# Substitutions in a minibinder against a gamma-glutamylcyclotransferase family protein

The target was a gamma-glutamylcyclotransferase family protein from Rhabdothermincola.

Target sequence: MEPELLALYGTLMSGEGGQERLGLRGRLQSLGRCVLAGTLVELGWYPGLVLQPAGRVIGELVRVADAGVLEVLDRYEGFDPASPEGSLFVRTRLVTLEPGVEAWAYVFTGEVPAGRVIASGDWRAHRAAGPADPAGPADPAGSGGT

Starting binder sequence: MEREFEELEREIRELLRKMMAREDLFIEAIMALKSFHRIRRGYRRGRMGSEDFLRELKSLRELVKEYLQ

Here is the predicted structure of the unmutated complex.
Amino acid sequence: MEPELLALYGTLMSGEGGQERLGLRGRLQSLGRCVLAGTLVELGWYPGLVLQPAGRVIGELVRVADAGVLEVLDRYEGFDPASPEGSLFVRTRLVTLEPGVEAWAYVFTGEVPAGRVIASGDWRAHRAAGPADPAGPADPAGSGGT
Amino acid sequence: MEREFEELEREIRELLRKMMAREDLFIEAIMALKSFHRIRRGYRRGRMGSEDFLRELKSLRELVKEYLQ
């Protein structure tokens, strides 16, 4: 019965271009900045959230207009509700650290090698500071691109 | 068979880099990369066999080639 809230932390945040390209313009209402408990990892051209009691990840809290939005996002994130263990990301209910509300978030299910942690927990800052020639596609199971 | 997979994976990585270099394909490149990662993880974890893995990789390659045309 509650409004569906979603915590975004990567390519789907406002200004990152993902919402428009997925046809979601106007179907996600920004409620401002949020903070998630966990570790942000770099997975090539997109980040992943790994849940941990420690660590802070900068995000954006949004209200989802309807259930059809979640279906689009599930496809984009590679979440299959019928097969969570085969999914790249799993849509998980959590409580944000700030502002302390329940929200959905897409949690990465793969193994993350050392050296992929984004220490700032801030995807936008990480992208802005990234190399002039970003690394090629990375394998979430720990291989860097060649 | 393993060498065939490695060659195909290398080709797909090259195509994905070309796709990402196109600003009009930014999101599509990210989605294709996610598909590539999902396929490889499925194979490494034993969720698909070698024939299915090869088929999925070839399908992804053709999809990326279509975007680049």

All structures and binding effects here were predicted by a model, and experiments might show otherwise.

## 1. R40F and R45I

In the binder's second helix, Arg40 formed a salt bridge with target Asp139, while Arg45 grazed Glu85, Thr109 and Gly110. With R40F and R45I, the design ranked about level with the start, which remained the incumbent. Phe40 found no lasting partner and Ile45 only brushed the target, suggesting that the salt bridge contributed little.

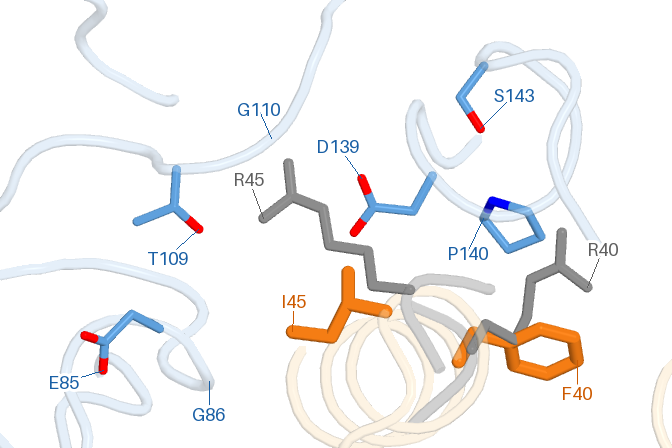
R40F and R45I near target Glu85, Thr109 and Asp139, with old side chains gray, new ones orange and target residues blue. In every panel, a dashed line is a polar contact in that particular model; the text goes by what most predictions agree on, which may be fewer bonds.

## 2. M20H and S50D

Binder Met20, in the first helix, lay against target Trp45; Ser50, in the third, had no stable target contact. The calculation favored M20H with S50D, and both were carried forward. His20 still met Trp45, and Asp50 stayed off the interface. Pairing two aromatic rings may have helped, as might an aspartate stabilizing the start of a helix, but the effects were not separated.

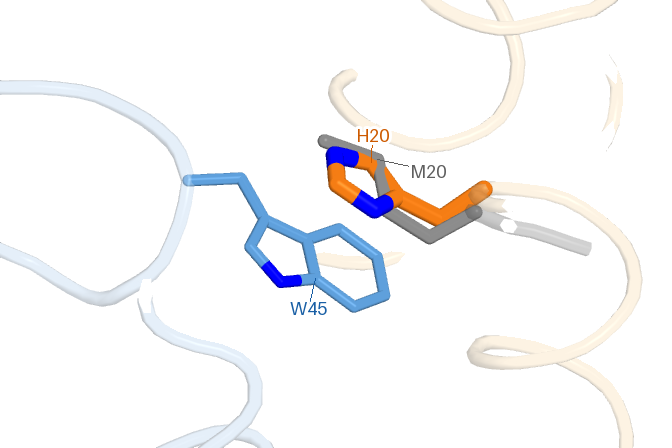
M20H beside target Trp45.

## 3. R17N, H37Y and R44Y

Binder His37 hydrogen-bonded to target Tyr46 and the Ala138 backbone, Arg44 paired with Asp139, and Arg17 skimmed Trp45 and the loop around Pro137. Substituting all three gave a predicted loss. Tyr37 kept the backbone bond but not the bond to Tyr46, Tyr44 lost the salt bridge, and Asn17 remained peripheral. Either missing polar interaction could have mattered.

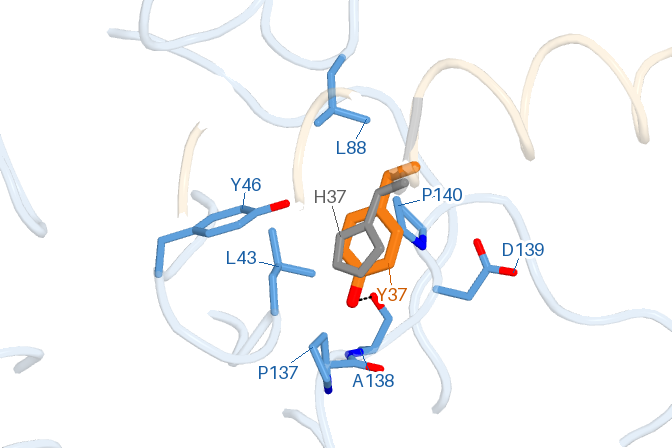
H37Y among target Tyr46, Leu88 and Ala138.

## 4. I30Y and H37R

Both substitutions fell in the binder's second helix, where Ile30 nestled against target Thr11, Tyr46 and Tyr76, and His37 bonded to Tyr46. The design ranked far lower than the incumbent. It could not be placed reliably on the target, so its contacts were unknown. The larger side chains may have fitted poorly around Tyr46.

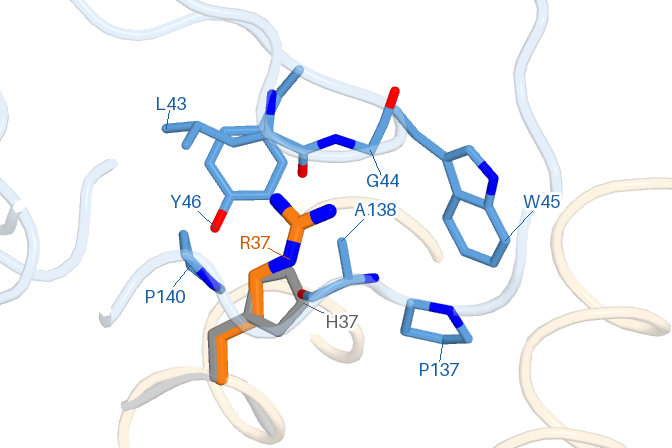
H37R overlaid on the incumbent's pose, near target Trp45, Tyr46 and Ala138.

## 5. F26I, I27S and D52E

Binder Phe26 grazed target Glu16, Ile27 touched Gly18, Arg21, Leu22 and Tyr76, and Asp52 had no regular partner. The triple substitution was predicted to bind more tightly and became the incumbent.

Ile26 and Ser27 both settled against target Arg21, with the serine adding a hydrogen bond; Glu52 stayed off the interface. Elsewhere, binder Met31 gained contact with target Arg75, Lys34 shifted its packing from Tyr76 to Glu77, and Asp24 lost its backbone bond to Arg21. A small hydroxyl plausibly suited the arginine's charged tip, though no substitution could be credited alone.

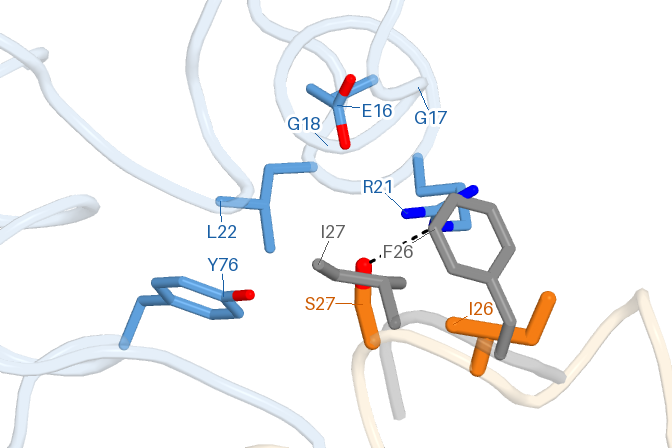
F26I and I27S near target Glu16, Arg21 and Tyr76.

## 6. H20P and R44L

Binder His20 rested on target Trp45, while Arg44 now only brushed Gly145. H20P with R44L made a poorer predicted binder. Pro20 still touched Trp45 and Leu44 reached Ala141, so lost contacts did not explain the result. Proline, lacking a backbone amide hydrogen, may have disturbed the first helix.

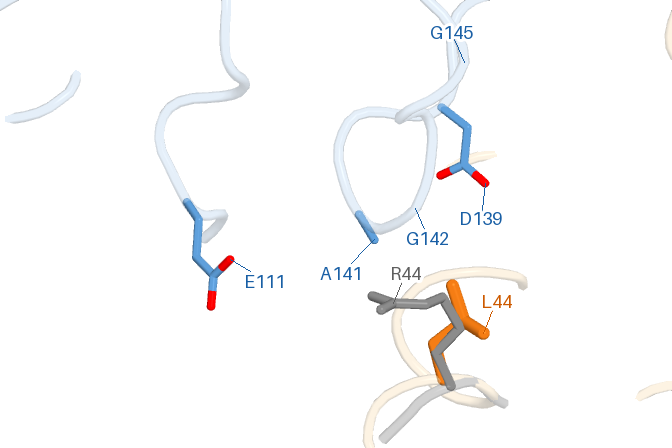
R44L near target Asp139, Ala141 and Gly145.

## 7. L16R and K34L

Binder Leu16 leaned on target Trp45 and Pro137. Lys34 lay against target Tyr46 and Leu88, bonded to the Tyr76 backbone and formed a salt bridge with Glu77. Replacing both was strongly disfavored by the calculation, and no dependable complex emerged. Leucine could not supply lysine's polar bonds, and arginine put charge at a hydrophobic contact; either might have been responsible.

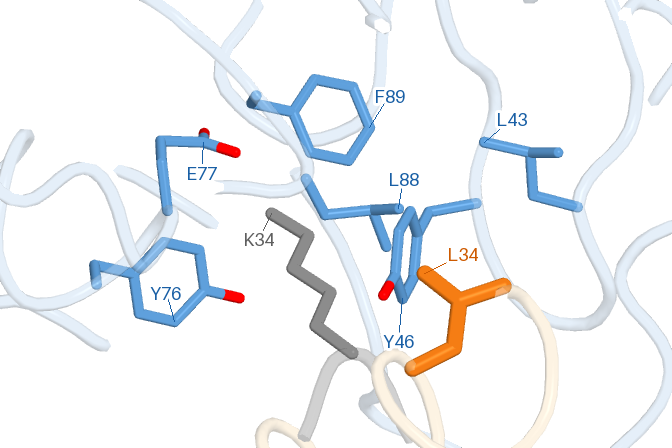
K34L among target Tyr46, Tyr76, Glu77 and Leu88.

## 8. R17H and R40G

In the incumbent, Arg17 touched target Pro137 and Arg40 paired with Asp139. R17H and R40G brought a predicted gain, and both were kept. His17 joined the binder residues around target Trp45, while Gly40 made no persistent contact. The added ring contact was a plausible cause, although it was not tested alone. As in the first design, the Arg40 salt bridge appeared dispensable.

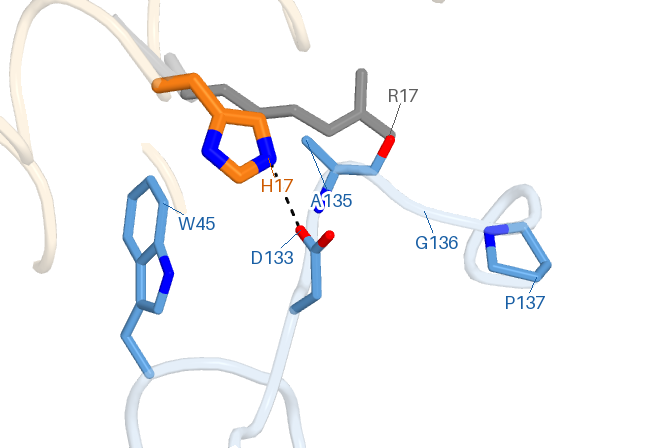
R17H near target Trp45 and Pro137.

## 9. H17M, L33V and R45Y

Binder His17 and Leu33 both touched target Trp45, with Leu33 also meeting Tyr46 and Pro134. Binder Arg45 now hydrogen-bonded to the target's Thr109 backbone. After all three were changed, the design was predicted to bind much more weakly. Met17 and Val33 retained the aromatic neighbors, but Tyr45 lost its hold. That missing bond, or valine's shorter reach and poorer fit to a helix, may have contributed.

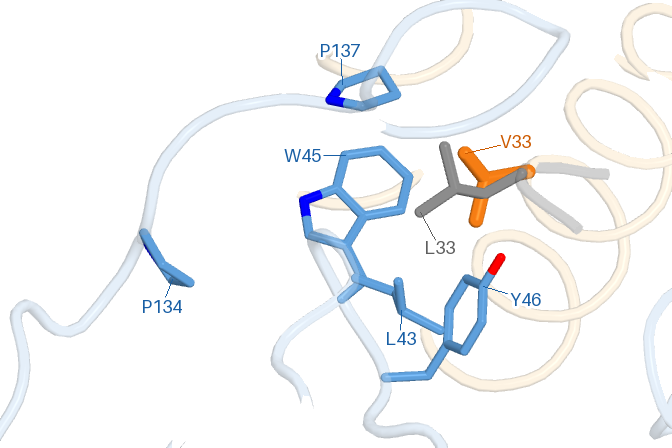
L33V beside target Trp45, Tyr46, Pro134 and Pro137.

## 10. R13I, H20A and Y43H

Binder Arg13 skimmed target Pro134, His20 met Trp45, and Tyr43 had no stable target contact. These substitutions produced a large predicted loss. Ile13 reached Pro137, Ala20 still touched Trp45, and His43 remained unengaged, while binder Ser27 lost its hydrogen bond to target Arg21. That loss and alanine's smaller surface against the tryptophan were possible causes.

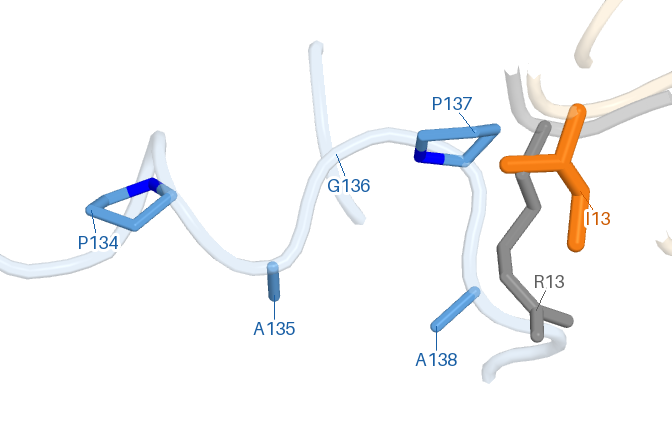
R13I beside the target loop from Pro134 to Ala138.

## 11. E9N, H20M and R44I

Binder Glu9 sat off the interface, His20 lay on target Trp45, and Arg44 grazed Pro140 and Ser143. The calculation heavily disfavored the new combination and gave no trustworthy binding arrangement. Methionine had occupied position 20 in the starting complex, so its return alone seemed an incomplete explanation.

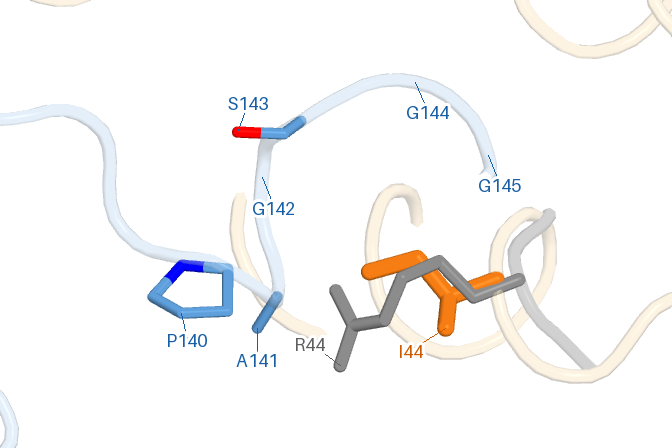
R44I superimposed on the incumbent's pose, near target Pro140 and Ser143.

## 12. I30Y and H37Y

Binder Ile30 contacted target Tyr46 and Tyr76; His37 bonded to Tyr46 and touched Leu88 and Asp139. With tyrosine at both positions, the design was a far poorer predicted binder. Tyr30 added contacts with Thr11 and Trp45, but Tyr37 left Tyr46 and reached Phe108, Ala138 and Pro140. Extra neighbors apparently did not compensate for losing the fit of the smaller residues.

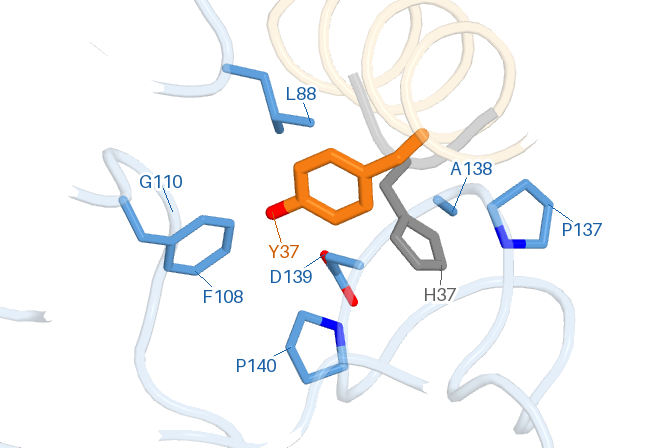
H37Y near target Leu88, Phe108 and Asp139.

## 13. S27N and H37W

Binder Ser27 and His37 hydrogen-bonded to target Arg21 and Tyr46, respectively. S27N with H37W ranked much lower. Asn27 kept the Arg21 bond and added one to the Gly18 backbone, whereas Trp37 lay against Leu43, Leu88 and Phe108, away from Tyr46. Suspicion again fell on replacing histidine, although it was never changed alone.

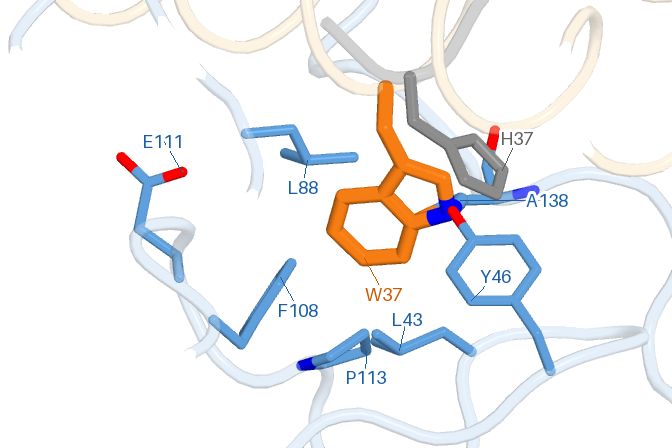
H37W among target Leu43, Tyr46, Leu88 and Phe108.

## 14. R13W and R44D

Both binder arginines made only glancing contacts, Arg13 with target Pro134 and Arg44 with Pro140 and Ser143. Weaker binding was predicted for R13W with R44D. Trp13 met Pro137 and Ala138, while Asp44 had no lasting partner. The contacts explained little, but added negative charge near target Asp139 may have been unfavorable.

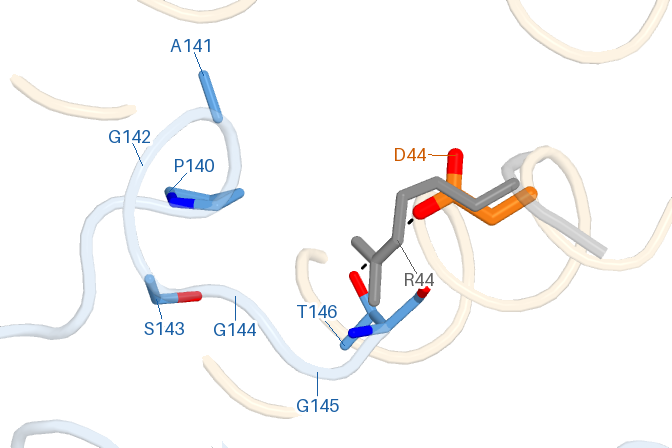
R44D beside the target segment from Pro140 to Thr146.

## 15. H17R, R41M and G42F

Binder His17 touched target Trp45, Arg41 hydrogen-bonded to Thr109 and the Ser87 backbone, and Gly42 was unengaged. Substituting them left predicted binding essentially unchanged, and the incumbent stayed. Arg17 formed a salt bridge with target Asp133, Met41 met Leu88, and Phe42 covered Gly86. These new interactions may have offset those surrendered.

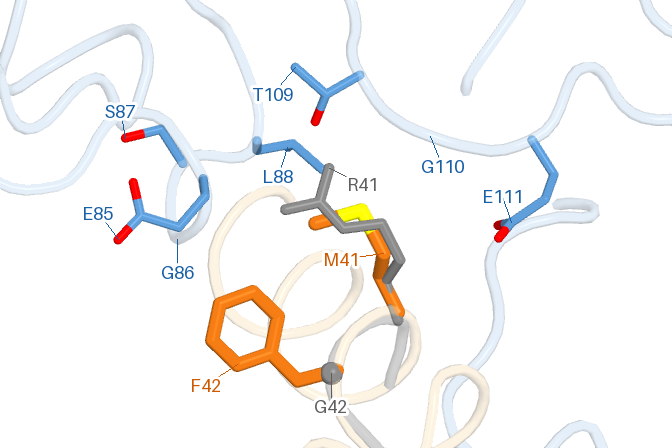
R41M and G42F near target Gly86, Ser87, Leu88 and Thr109.

## 16. R41N, R45L and F53D

Binder Arg41 and Arg45 both bonded to target Thr109, while Phe53, in the third helix, lay outside the interface. The predicted loss from replacing them was large. Asn41 merely brushed Gly110, and neither Leu45 nor Asp53 held the target. The arginines' hydrogen bonds vanished with little in exchange, and a charge replacing Phe53 may also have destabilized the binder's fold.

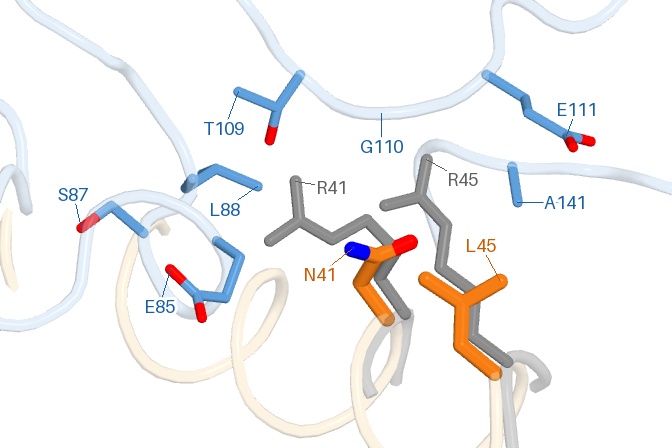
R41N and R45L near target Ser87, Thr109 and Gly110.

## 17. L33M, F36I and Y43K

Binder Leu33 sat against target Trp45, Tyr46 and Pro134; Phe36 and Tyr43 had no consistent target partners. This design ranked lower. Met33 kept both aromatic contacts but lost Pro134, Ile36 grazed Asp139, and Lys43 stayed free. Binder Arg13 and Arg41 even gained hydrogen bonds to the target backbone, so the contacts offered no clear explanation.

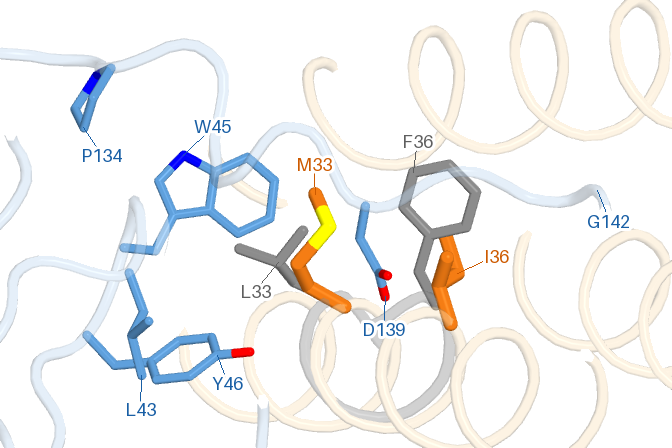
L33M and F36I near target Trp45, Tyr46, Pro134 and Asp139.

## 18. K34Q, I39H and R41L

Binder Lys34 paired with target Glu77, Arg41 bonded to Ser87 and Thr109, and Ile39 made no sustained target contact. The substituted design was strongly disfavored by the calculation, and its position on the target was unresolved. Because Arg41 had been replaced without net cost in design 15, losing the lysine's charge was a plausible cause, though the other changes could have contributed.

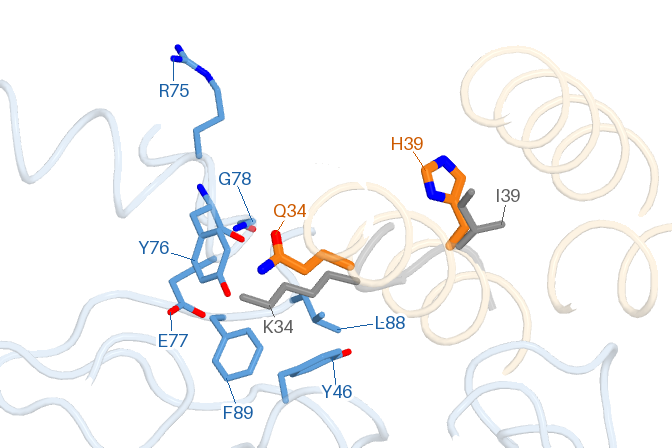
K34Q and I39H overlaid on the incumbent's pose, with target Tyr46, Tyr76, Glu77 and Leu88.

## 19. H20Y and F53A

Binder His20 rested against target Trp45, and Phe53 was off the interface. H20Y with F53A was predicted to bind more weakly. Tyr20 kept Trp45 and added Pro134, binder Leu16 and His17 gained contact with target Pro137, and Ala53 remained unengaged. The interface did not explain the decline; removing the phenylalanine ring may have loosened the binder's own packing.

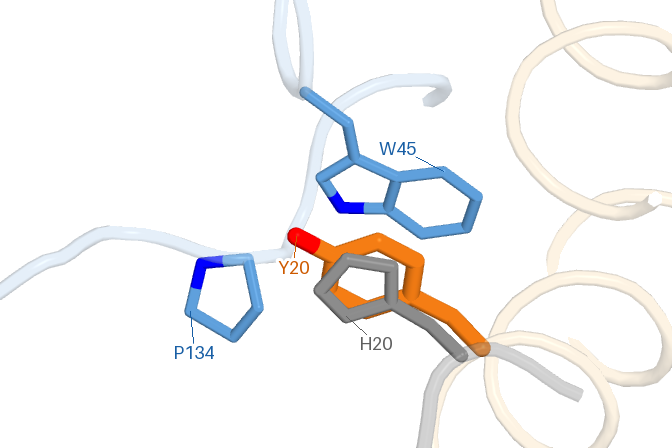
H20Y beside target Trp45 and Pro134.

## The final design and what the predictions favored

Design 8 was the best overall. It carried R17H, M20H, F26I, I27S, R40G, S50D and D52E, ranked far higher than the start, and had a confidently predicted interface.

Final binder sequence: MEREFEELEREIRELLHKMHAREDLISEAIMALKSFHRIGRGYRRGRMGDEEFLRELKSLRELVKEYLQ

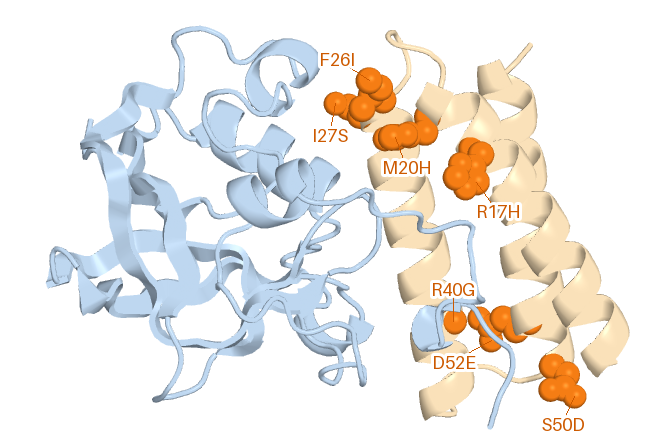
The final complex, with the target pale blue, the binder pale orange and side chains that differ from the start as orange spheres.

Because substitutions came in groups, preferences at single positions remained inferences. The predictions favored surrounding target Trp45 with the binder's nonpolar Leu16, Ala29 and Leu33 and the rings of His17 and His20. Along the second helix, they favored hydrophobic Ile26 and small, polar Ser27 at target Arg21, and nonpolar Ile30 and Met31 at Tyr76. Further on, they favored a positive Lys34 for target Glu77 and a compact, hydrogen-bonding His37 for Tyr46. Binder Arg41 and Arg45 supplied hydrogen bonds around target Thr109, although one combination tolerated methionine at 41, and the salt bridge from position 40 was expendable.

The calculation disfavored designs with tyrosine at binder position 30, a neutral residue at 34, a larger one at 37, or a replacement for His20, Leu33 or Phe53. Additional contacts alone did not make a better predicted binder.